The target was the quinol monooxygenase YgiN from Saccharothrix, or possibly one domain of it: MSILVRVEVTVPEAQLDEFRELAEKLTTAIEDEPGTIRYRWFTGKDPSMFVLIEEFVDEDAALDHNRNCGALLEKIATVSTVTRNDVYGTLSDDIKRELESKQGKFTFAPLFD

The starting binder was a nanobody, numbered here sequentially along its chain: QVQLQESGGGLVQAGGSLRLSCAASGTILSTVLTGWYRQAPGKERELVAGITSDGELTYADSVKSRFTISRDNAKNTVYLQMNSLKPEDTAVYYCAAFDADLFWTQYWGQGTQVTVSS

Predicted complex (target, then binder):
Amino acid sequence: MSILVRVEVTVPEAQLDEFRELAEKLTTAIEDEPGTIRYRWFTGKDPSMFVLIEEFVDEDAALDHNRNCGALLEKIATVSTVTRNDVYGTLSDDIKRELESKQGKFTFAPLFD
Amino acid sequence: QVQLQESGGGLVQAGGSLRLSCAASGTILSTVLTGWYRQAPGKERELVAGITSDGELTYADSVKSRFTISRDNAKNTVYLQMNSLKPEDTAVYYCAAFDADLFWTQYWGQGTQVTVSS
Repeated sequence: MSILVRVEVTVPEAQLDEFRELAEKLTTAIEDEPGTIRYRWFTGKDPSMFVLIEEFVDEDAALDHNRNCGALLEKIATVSTVTRNDVYGTLSDDIKRELESKQGKFTFAPLFD
Repeated sequence: QVQLQESGGGLVQAGGSLRLSCAASGTILSTVLTGWYRQAPGKERELVAGITSDGELTYADSVKSRFTISRDNAKNTVYLQMNSLKPEDTAVYYCAAFDADLFWTQYWGQGTQVTVSS
């Protein structure tokens, strides 16, 4: 079953241009990731808030994305703050336990097969 | 559990210097992005300086040439050397670490107050 991830971030006004550039680089970089199904950025009413929707074929694909894009993910973290992170799908017990120990992270298992 | 503990804040006169320290447990700082952020009253928290896992440095324009970030891997500690301090540098300074391997996980310290008097 695929893993869906919703990442909500806030970005200071002075760093919006750099954030957008890094987000675009991330979106380009995942083209090399066969296990990454979806990688889409969204904005809303609050111009400082952005949402990333990620979808991976499985948990291993999600971990592969983190390794492949590690340098870019580190850079974008310098210009953003994660305010909420939701992870949907079937996760290994170890990953689920670790995510649930963090503030602002929420895991959701499938309701239906 | 990741814990970040800041120290070294205080009151200093303009033109003076301070060195902030951030000691980490539960993560190895050479494997994650670490940075210093600050928040003045009524303002948004902003990045001051960052050091990537491979040692690449980033600075806010307002602190370039005055502040230096460094990492001591043996002590698992990140420092912020702040020279030529100005009253506008007055803020609570936070240490933060970012672990990309854990689905965009960020860890924050409790903060240390820096006050620069004229």

The site spanned several target helices and strands. The nanobody's CDR3 loop reached in among residues such as Val5, Trp41 and Leu99, while CDR1 and CDR2 met the helix carrying Glu74 and Thr78. All the structures and binding effects here, however believable, were computed and not measured. Each variant was built on the best design so far, the reference.

We began in CDR3 with phenylalanine 98 to valine and glutamine 106 to methionine. The phenylalanine had rested on target Leu73, Glu74 and Ala77, and the glutamine had hydrogen-bonded to target Val82's backbone. Predicted binding weakened. No reliable pose emerged, and either mutation could have been responsible.

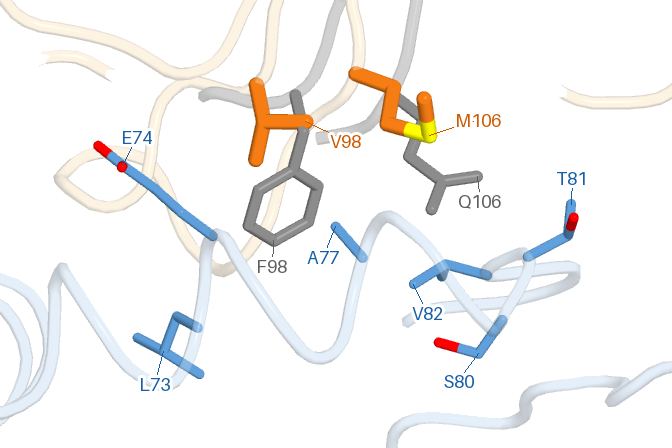
Mutations at binder positions 98 and 106 near target Leu73, Glu74 and Val82, with old side chains gray, new ones orange and target residues blue. Dashes in these pictures mark polar contacts in a single prediction; the text follows the consensus of the predictions, so the two can differ.

Next came leucine 33 to asparagine in CDR1 and leucine 102 to phenylalanine in CDR3. Leu33 had covered target Glu74, Ala77 and Thr78, and Leu102 had touched target Glu98. Against the reference, modelled binding was judged worse. The pose was uncertain, though polar asparagine may have suited that helix face poorly.

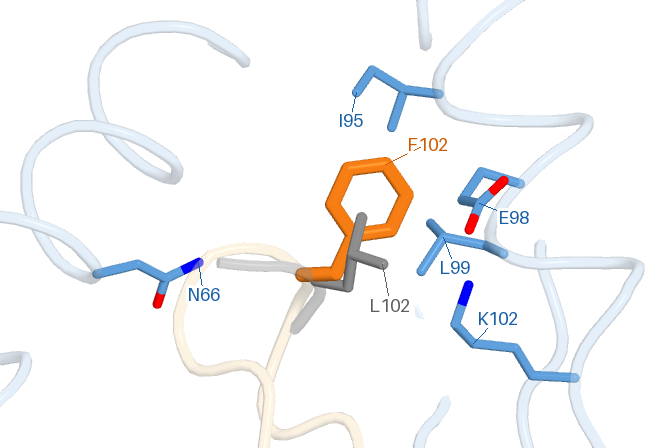
Leucine 102 to phenylalanine, with target Ile95, Glu98 and Leu99.

Phenylalanine 98 to arginine, on the Glu74 helix, was paired with tryptophan 104 to histidine. The tryptophan had nestled among target Val7, Trp41, Leu52, Leu73, Ile76 and Val82. The pair was predicted to be detrimental. No dependable pose remained; plausibly, histidine was too small and polar for that pocket.

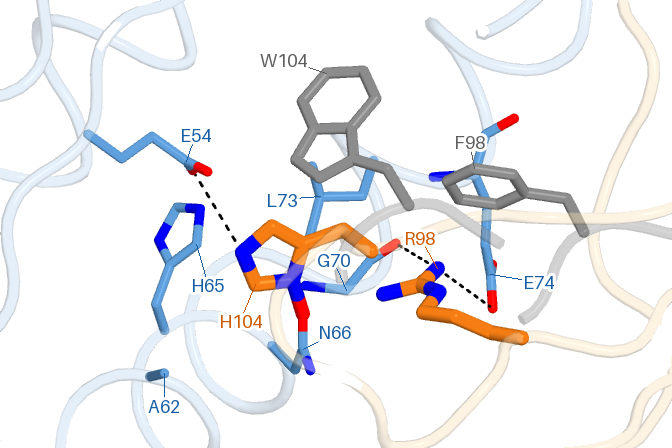
Mutations at binder positions 98 and 104, with target Glu54, Leu73 and Glu74.

Phenylalanine 98 to aspartate, alone, replaced the ring lying on target Leu73, Glu74 and Ala77. Computed binding was weaker. The binder could not be placed confidently, perhaps because a carboxylate was unwelcome beside nonpolar residues and a glutamate.

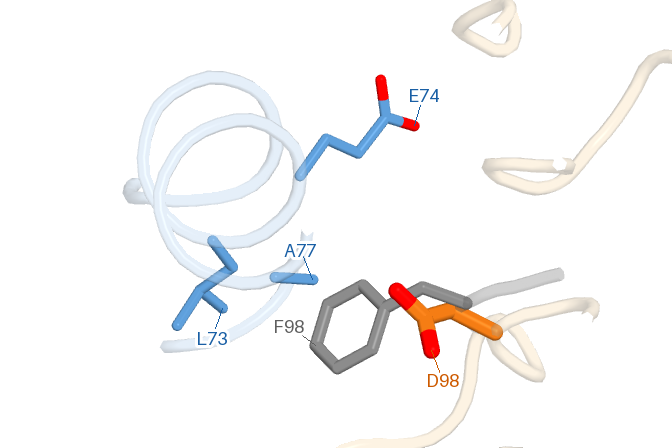
Phenylalanine 98 to aspartate, with target Leu73, Glu74 and Ala77.

Then consider aspartate 101 to arginine with tyrosine 107 to glutamate, both in CDR3. The aspartate had grazed target Leu63, Asn66 and Arg67, and the tyrosine had leaned on target Lys102. Predicted affinity rose, making this the reference. Arg101 made a backbone hydrogen bond to target Asn66, and Glu107 formed a salt bridge with Lys102. Either might have outweighed the costs: Glu107 sat near the like charge of target Glu98, and hydrogen bonds to target Lys105 disappeared.

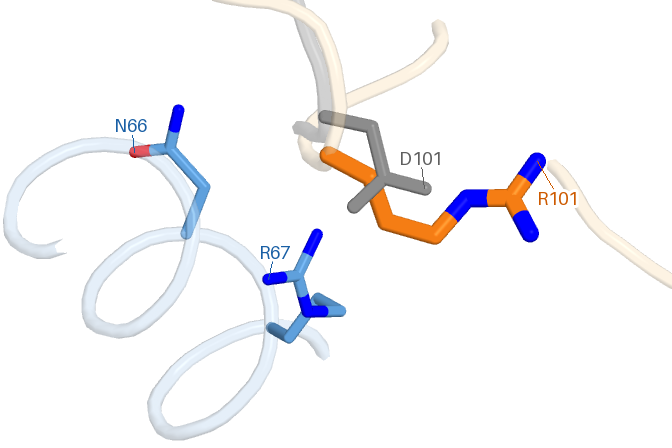
Aspartate 101 to arginine, with target Asn66 and Arg67.

Leucine 33 to histidine and arginine 101 to asparagine altered residues touching target Glu74 and Thr78, and target Asn66, respectively. With these introduced, binding was expected to weaken. The pose was again unresolved after a polar substitution at 33, though neither mutation was isolated.

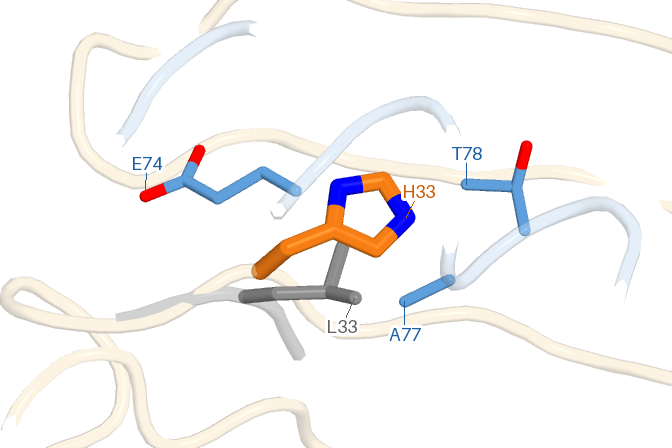
Leucine 33 to histidine, with target Glu74, Ala77 and Thr78.

Valine 32 to lysine, in CDR1, came with arginine 101 to glycine. The valine had only brushed target Glu74, while the arginine held its backbone bond to Asn66. The variant fared worse in prediction. Lys32 found no stable partner and Gly101 lost that bond, although Trp104 gained one to target Lys105. Glycine may have loosened the loop.

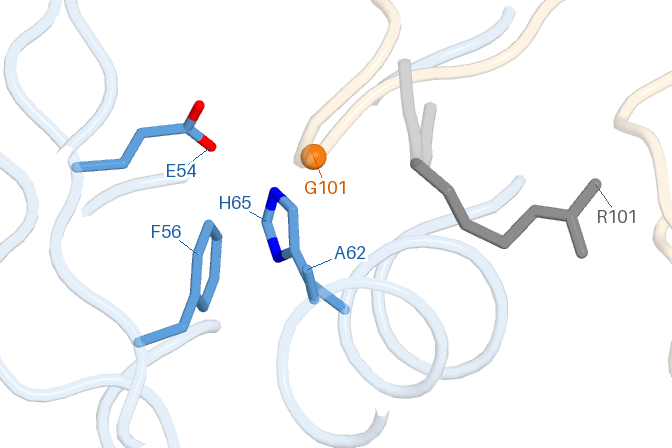
Arginine 101 to glycine, with the old binder laid onto the new pose, near target Ala62 and His65.

Serine 53 to glutamate, in CDR2, accompanied glutamine 106 to tyrosine. The serine had hydrogen-bonded to target Glu74 through backbone and side chain, while the glutamine now only skimmed target Lys102. Together they were predicted to harm binding. No trustworthy pose resulted; repulsion from Glu74 was one possible cause.

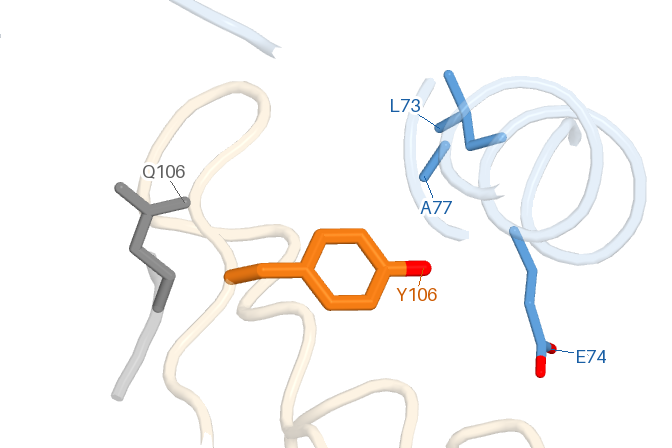
Glutamine 106 to tyrosine, with target Leu73, Glu74 and Ala77.

Serine 53 to asparagine changed that same partner of Glu74, alongside phenylalanine 103 to tryptophan, in CDR3. The phenylalanine had sat among target Ala62, Leu63, Val87, Ile95 and Leu99. Modelled binding came out weaker. Trp103 still packed and hydrogen-bonded to target Glu54 and Lys105, but Asn53 lost the serine's bonds, which may have mattered more.

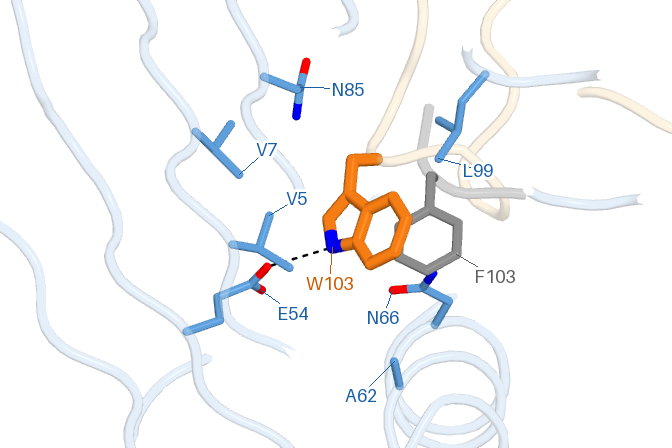
Phenylalanine 103 to tryptophan, with target Val5, Glu54 and Leu99.

Now take threonine 52 to phenylalanine, at a CDR2 position that had scarcely reached target Glu74. Predicted affinity rose greatly, and this became the reference. The ring lay across target Glu74, Lys75 and Thr78, probably burying the nonpolar parts of their side chains. Framework Tyr37 gained a hydrogen bond to target Ala77's backbone, and Trp108 met target Thr81, although Glu107's salt bridge lapsed.

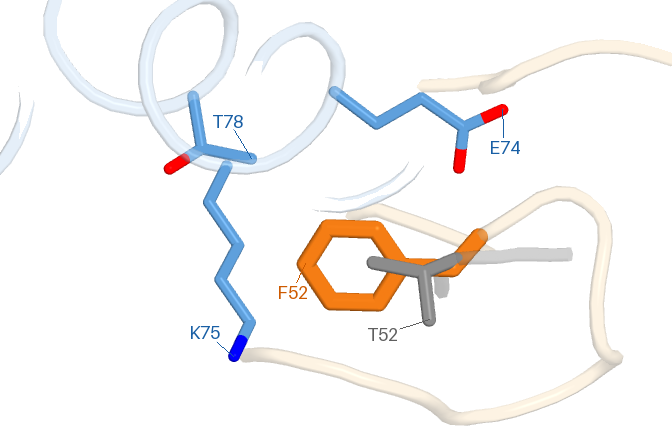
Threonine 52 to phenylalanine, with target Glu74, Lys75 and Thr78.

Serine 53 to glutamate returned, with phenylalanine 103 to leucine. The serine had bonded to Glu74, and the ring had contacted target Val5, Ala62, Val87, Ile95 and Leu99. Binding was predicted to weaken sharply. Glu53 faced Glu74's like charge, and Leu103 lost Val5, Val87 and Ile95. Repulsion and poorer filling could both have contributed.

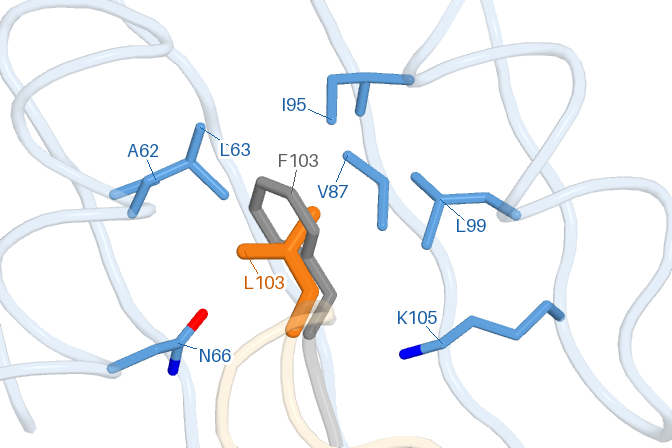
Phenylalanine 103 to leucine, with target Ala62, Val87 and Leu99.

Phenylalanine 98 to histidine changed the ring on the Glu74 helix, and threonine 105 to asparagine changed a CDR3 residue against target Lys102 and Lys105. Computed binding was judged roughly equivalent, so the reference stayed. Asn105 kept those contacts, while His98 only grazed Ala77. New backbone hydrogen bonds to target Lys105 and Ser80 may have compensated.

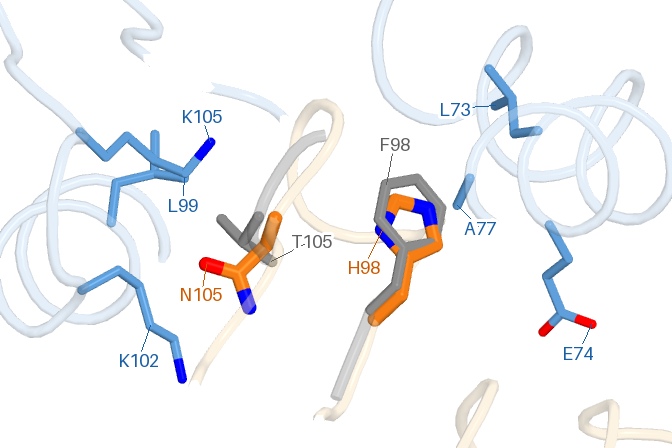
Mutations at binder positions 98 and 105, with target Ala77, Lys102 and Lys105.

In CDR2 we then had aspartate 54 to serine and threonine 58 to lysine. The aspartate had lacked lasting contacts, and the threonine had just reached target Thr78. The pair was predicted to be beneficial and was carried forward. Ser54 stayed unengaged, while Lys58 formed a salt bridge with target Glu18 and both packed against and hydrogen-bonded to Thr78. That suggested the lysine, though it was never tested alone.

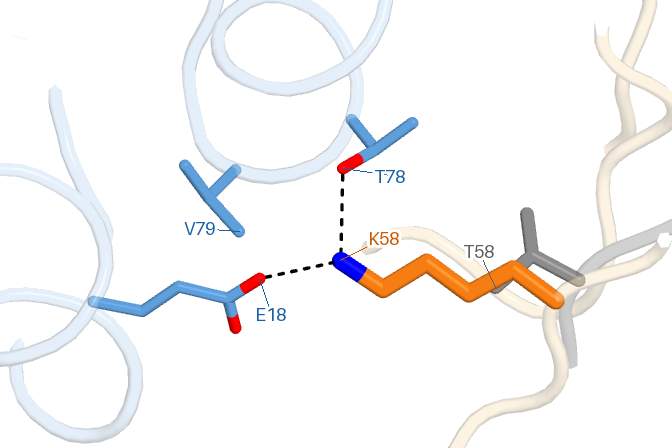
Threonine 58 to lysine, with target Glu18 and Thr78.

Phenylalanine 52 to threonine removed the ring spanning target Glu74, Lys75 and Thr78. Expected binding was much weaker. Threonine hardly reached Glu74, Lys58 lost its hydrogen bond to Thr78, and contacts with target Pro12 and Gly70 vanished. The ring apparently also helped seat the rest of the binder.

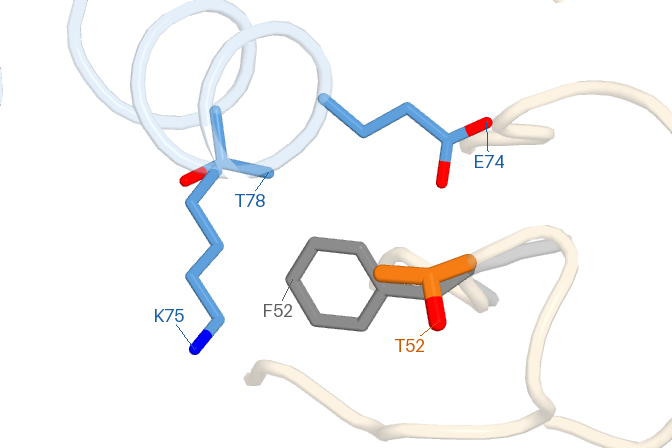
Phenylalanine 52 to threonine, with target Glu74, Lys75 and Thr78.

Consider leucine 33 to glycine with phenylalanine 103 to leucine. The former had covered target Glu74, Ala77 and Thr78, and the latter had filled the pocket around target Val87. Predicted affinity fell steeply. Gly33 kept only a faint touch on Glu74, Leu103 packed against just Val87 and Leu99, and Phe98 lost Leu73 and Glu74. Both smaller residues probably left gaps.

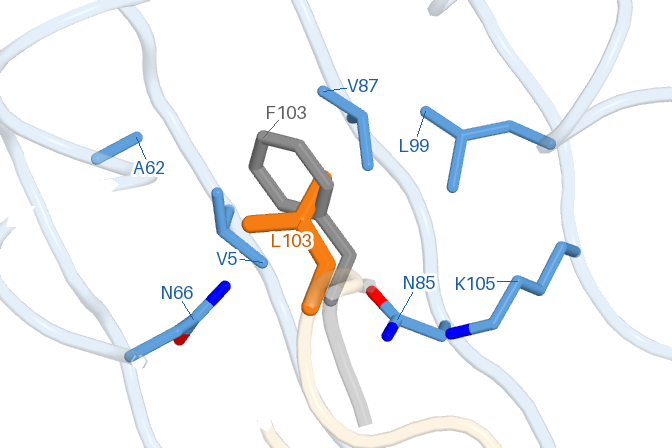
Phenylalanine 103 to leucine, with target Val5, Val87 and Leu99.

Phenylalanine 98 to isoleucine and arginine 101 to lysine replaced residues contacting the Glu74 helix and target Asn66. Modelled binding stayed about the same, and the reference stood. Both new residues made only glancing contact, while packing shifted around Leu102 and Trp104. The contacts did not clearly explain this tolerance.

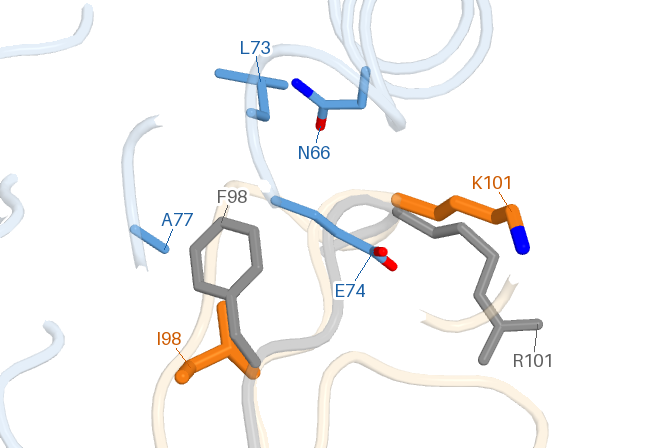
Mutations at binder positions 98 and 101, with target Asn66, Leu73 and Ala77.

Arginine 101 to methionine, alone, changed the residue whose backbone bonded to target Asn66. Predicted binding was judged about equal, leaving the reference in place. Methionine traded that bond for packing on target Leu63, Asn66 and Arg67, suggesting that positive charge was unnecessary here.

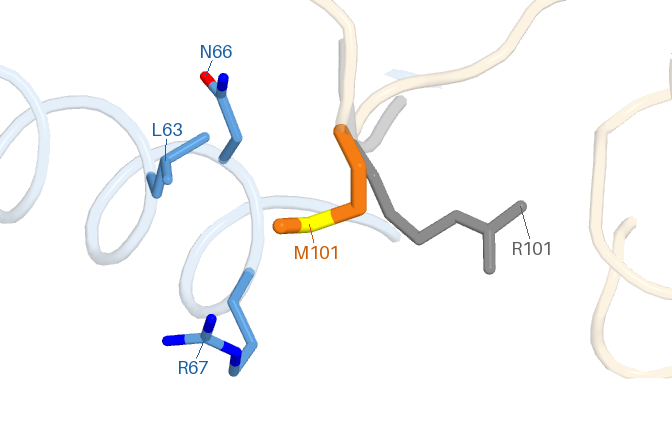
Arginine 101 to methionine, with target Leu63, Asn66 and Arg67.

The best design carried Phe52, Ser54, Lys58, Arg101 and Glu107. Its interface was modelled confidently, and it was predicted to bind far better than the start: QVQLQESGGGLVQAGGSLRLSCAASGTILSTVLTGWYRQAPGKERELVAGIFSSGELKYADSVKSRFTISRDNAKNTVYLQMNSLKPEDTAVYYCAAFDARLFWTQEWGQGTQVTVSS

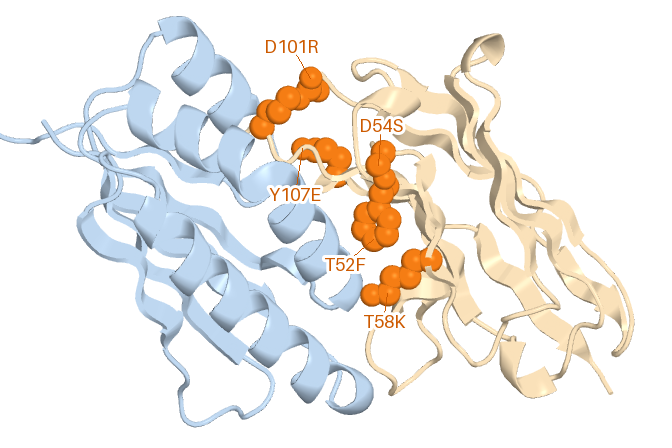
The final complex, target pale blue and binder pale orange, with side chains that differ from the start as orange spheres.

So what did this target want? The predictions favored covering its Glu74 to Thr78 helix face, most clearly with phenylalanine at binder position 52, flanked by Leu33 and a small hydrogen-bonding Ser53. They favored keeping large aromatics, Phe103 and Trp104, in the hydrophobic pockets, although those positions were only changed alongside others. At the edges, they favored designs with Lys58 facing target Glu18 and Glu107 facing target Lys102. Binder position 101 accepted long side chains, charged or not, and position 98 tolerated histidine or isoleucine in later, paired variants. The predictions argued against acidic residues beside target Glu74, polar or tiny replacements for Leu33, and shrinking the aromatics at 52, 103 and 104.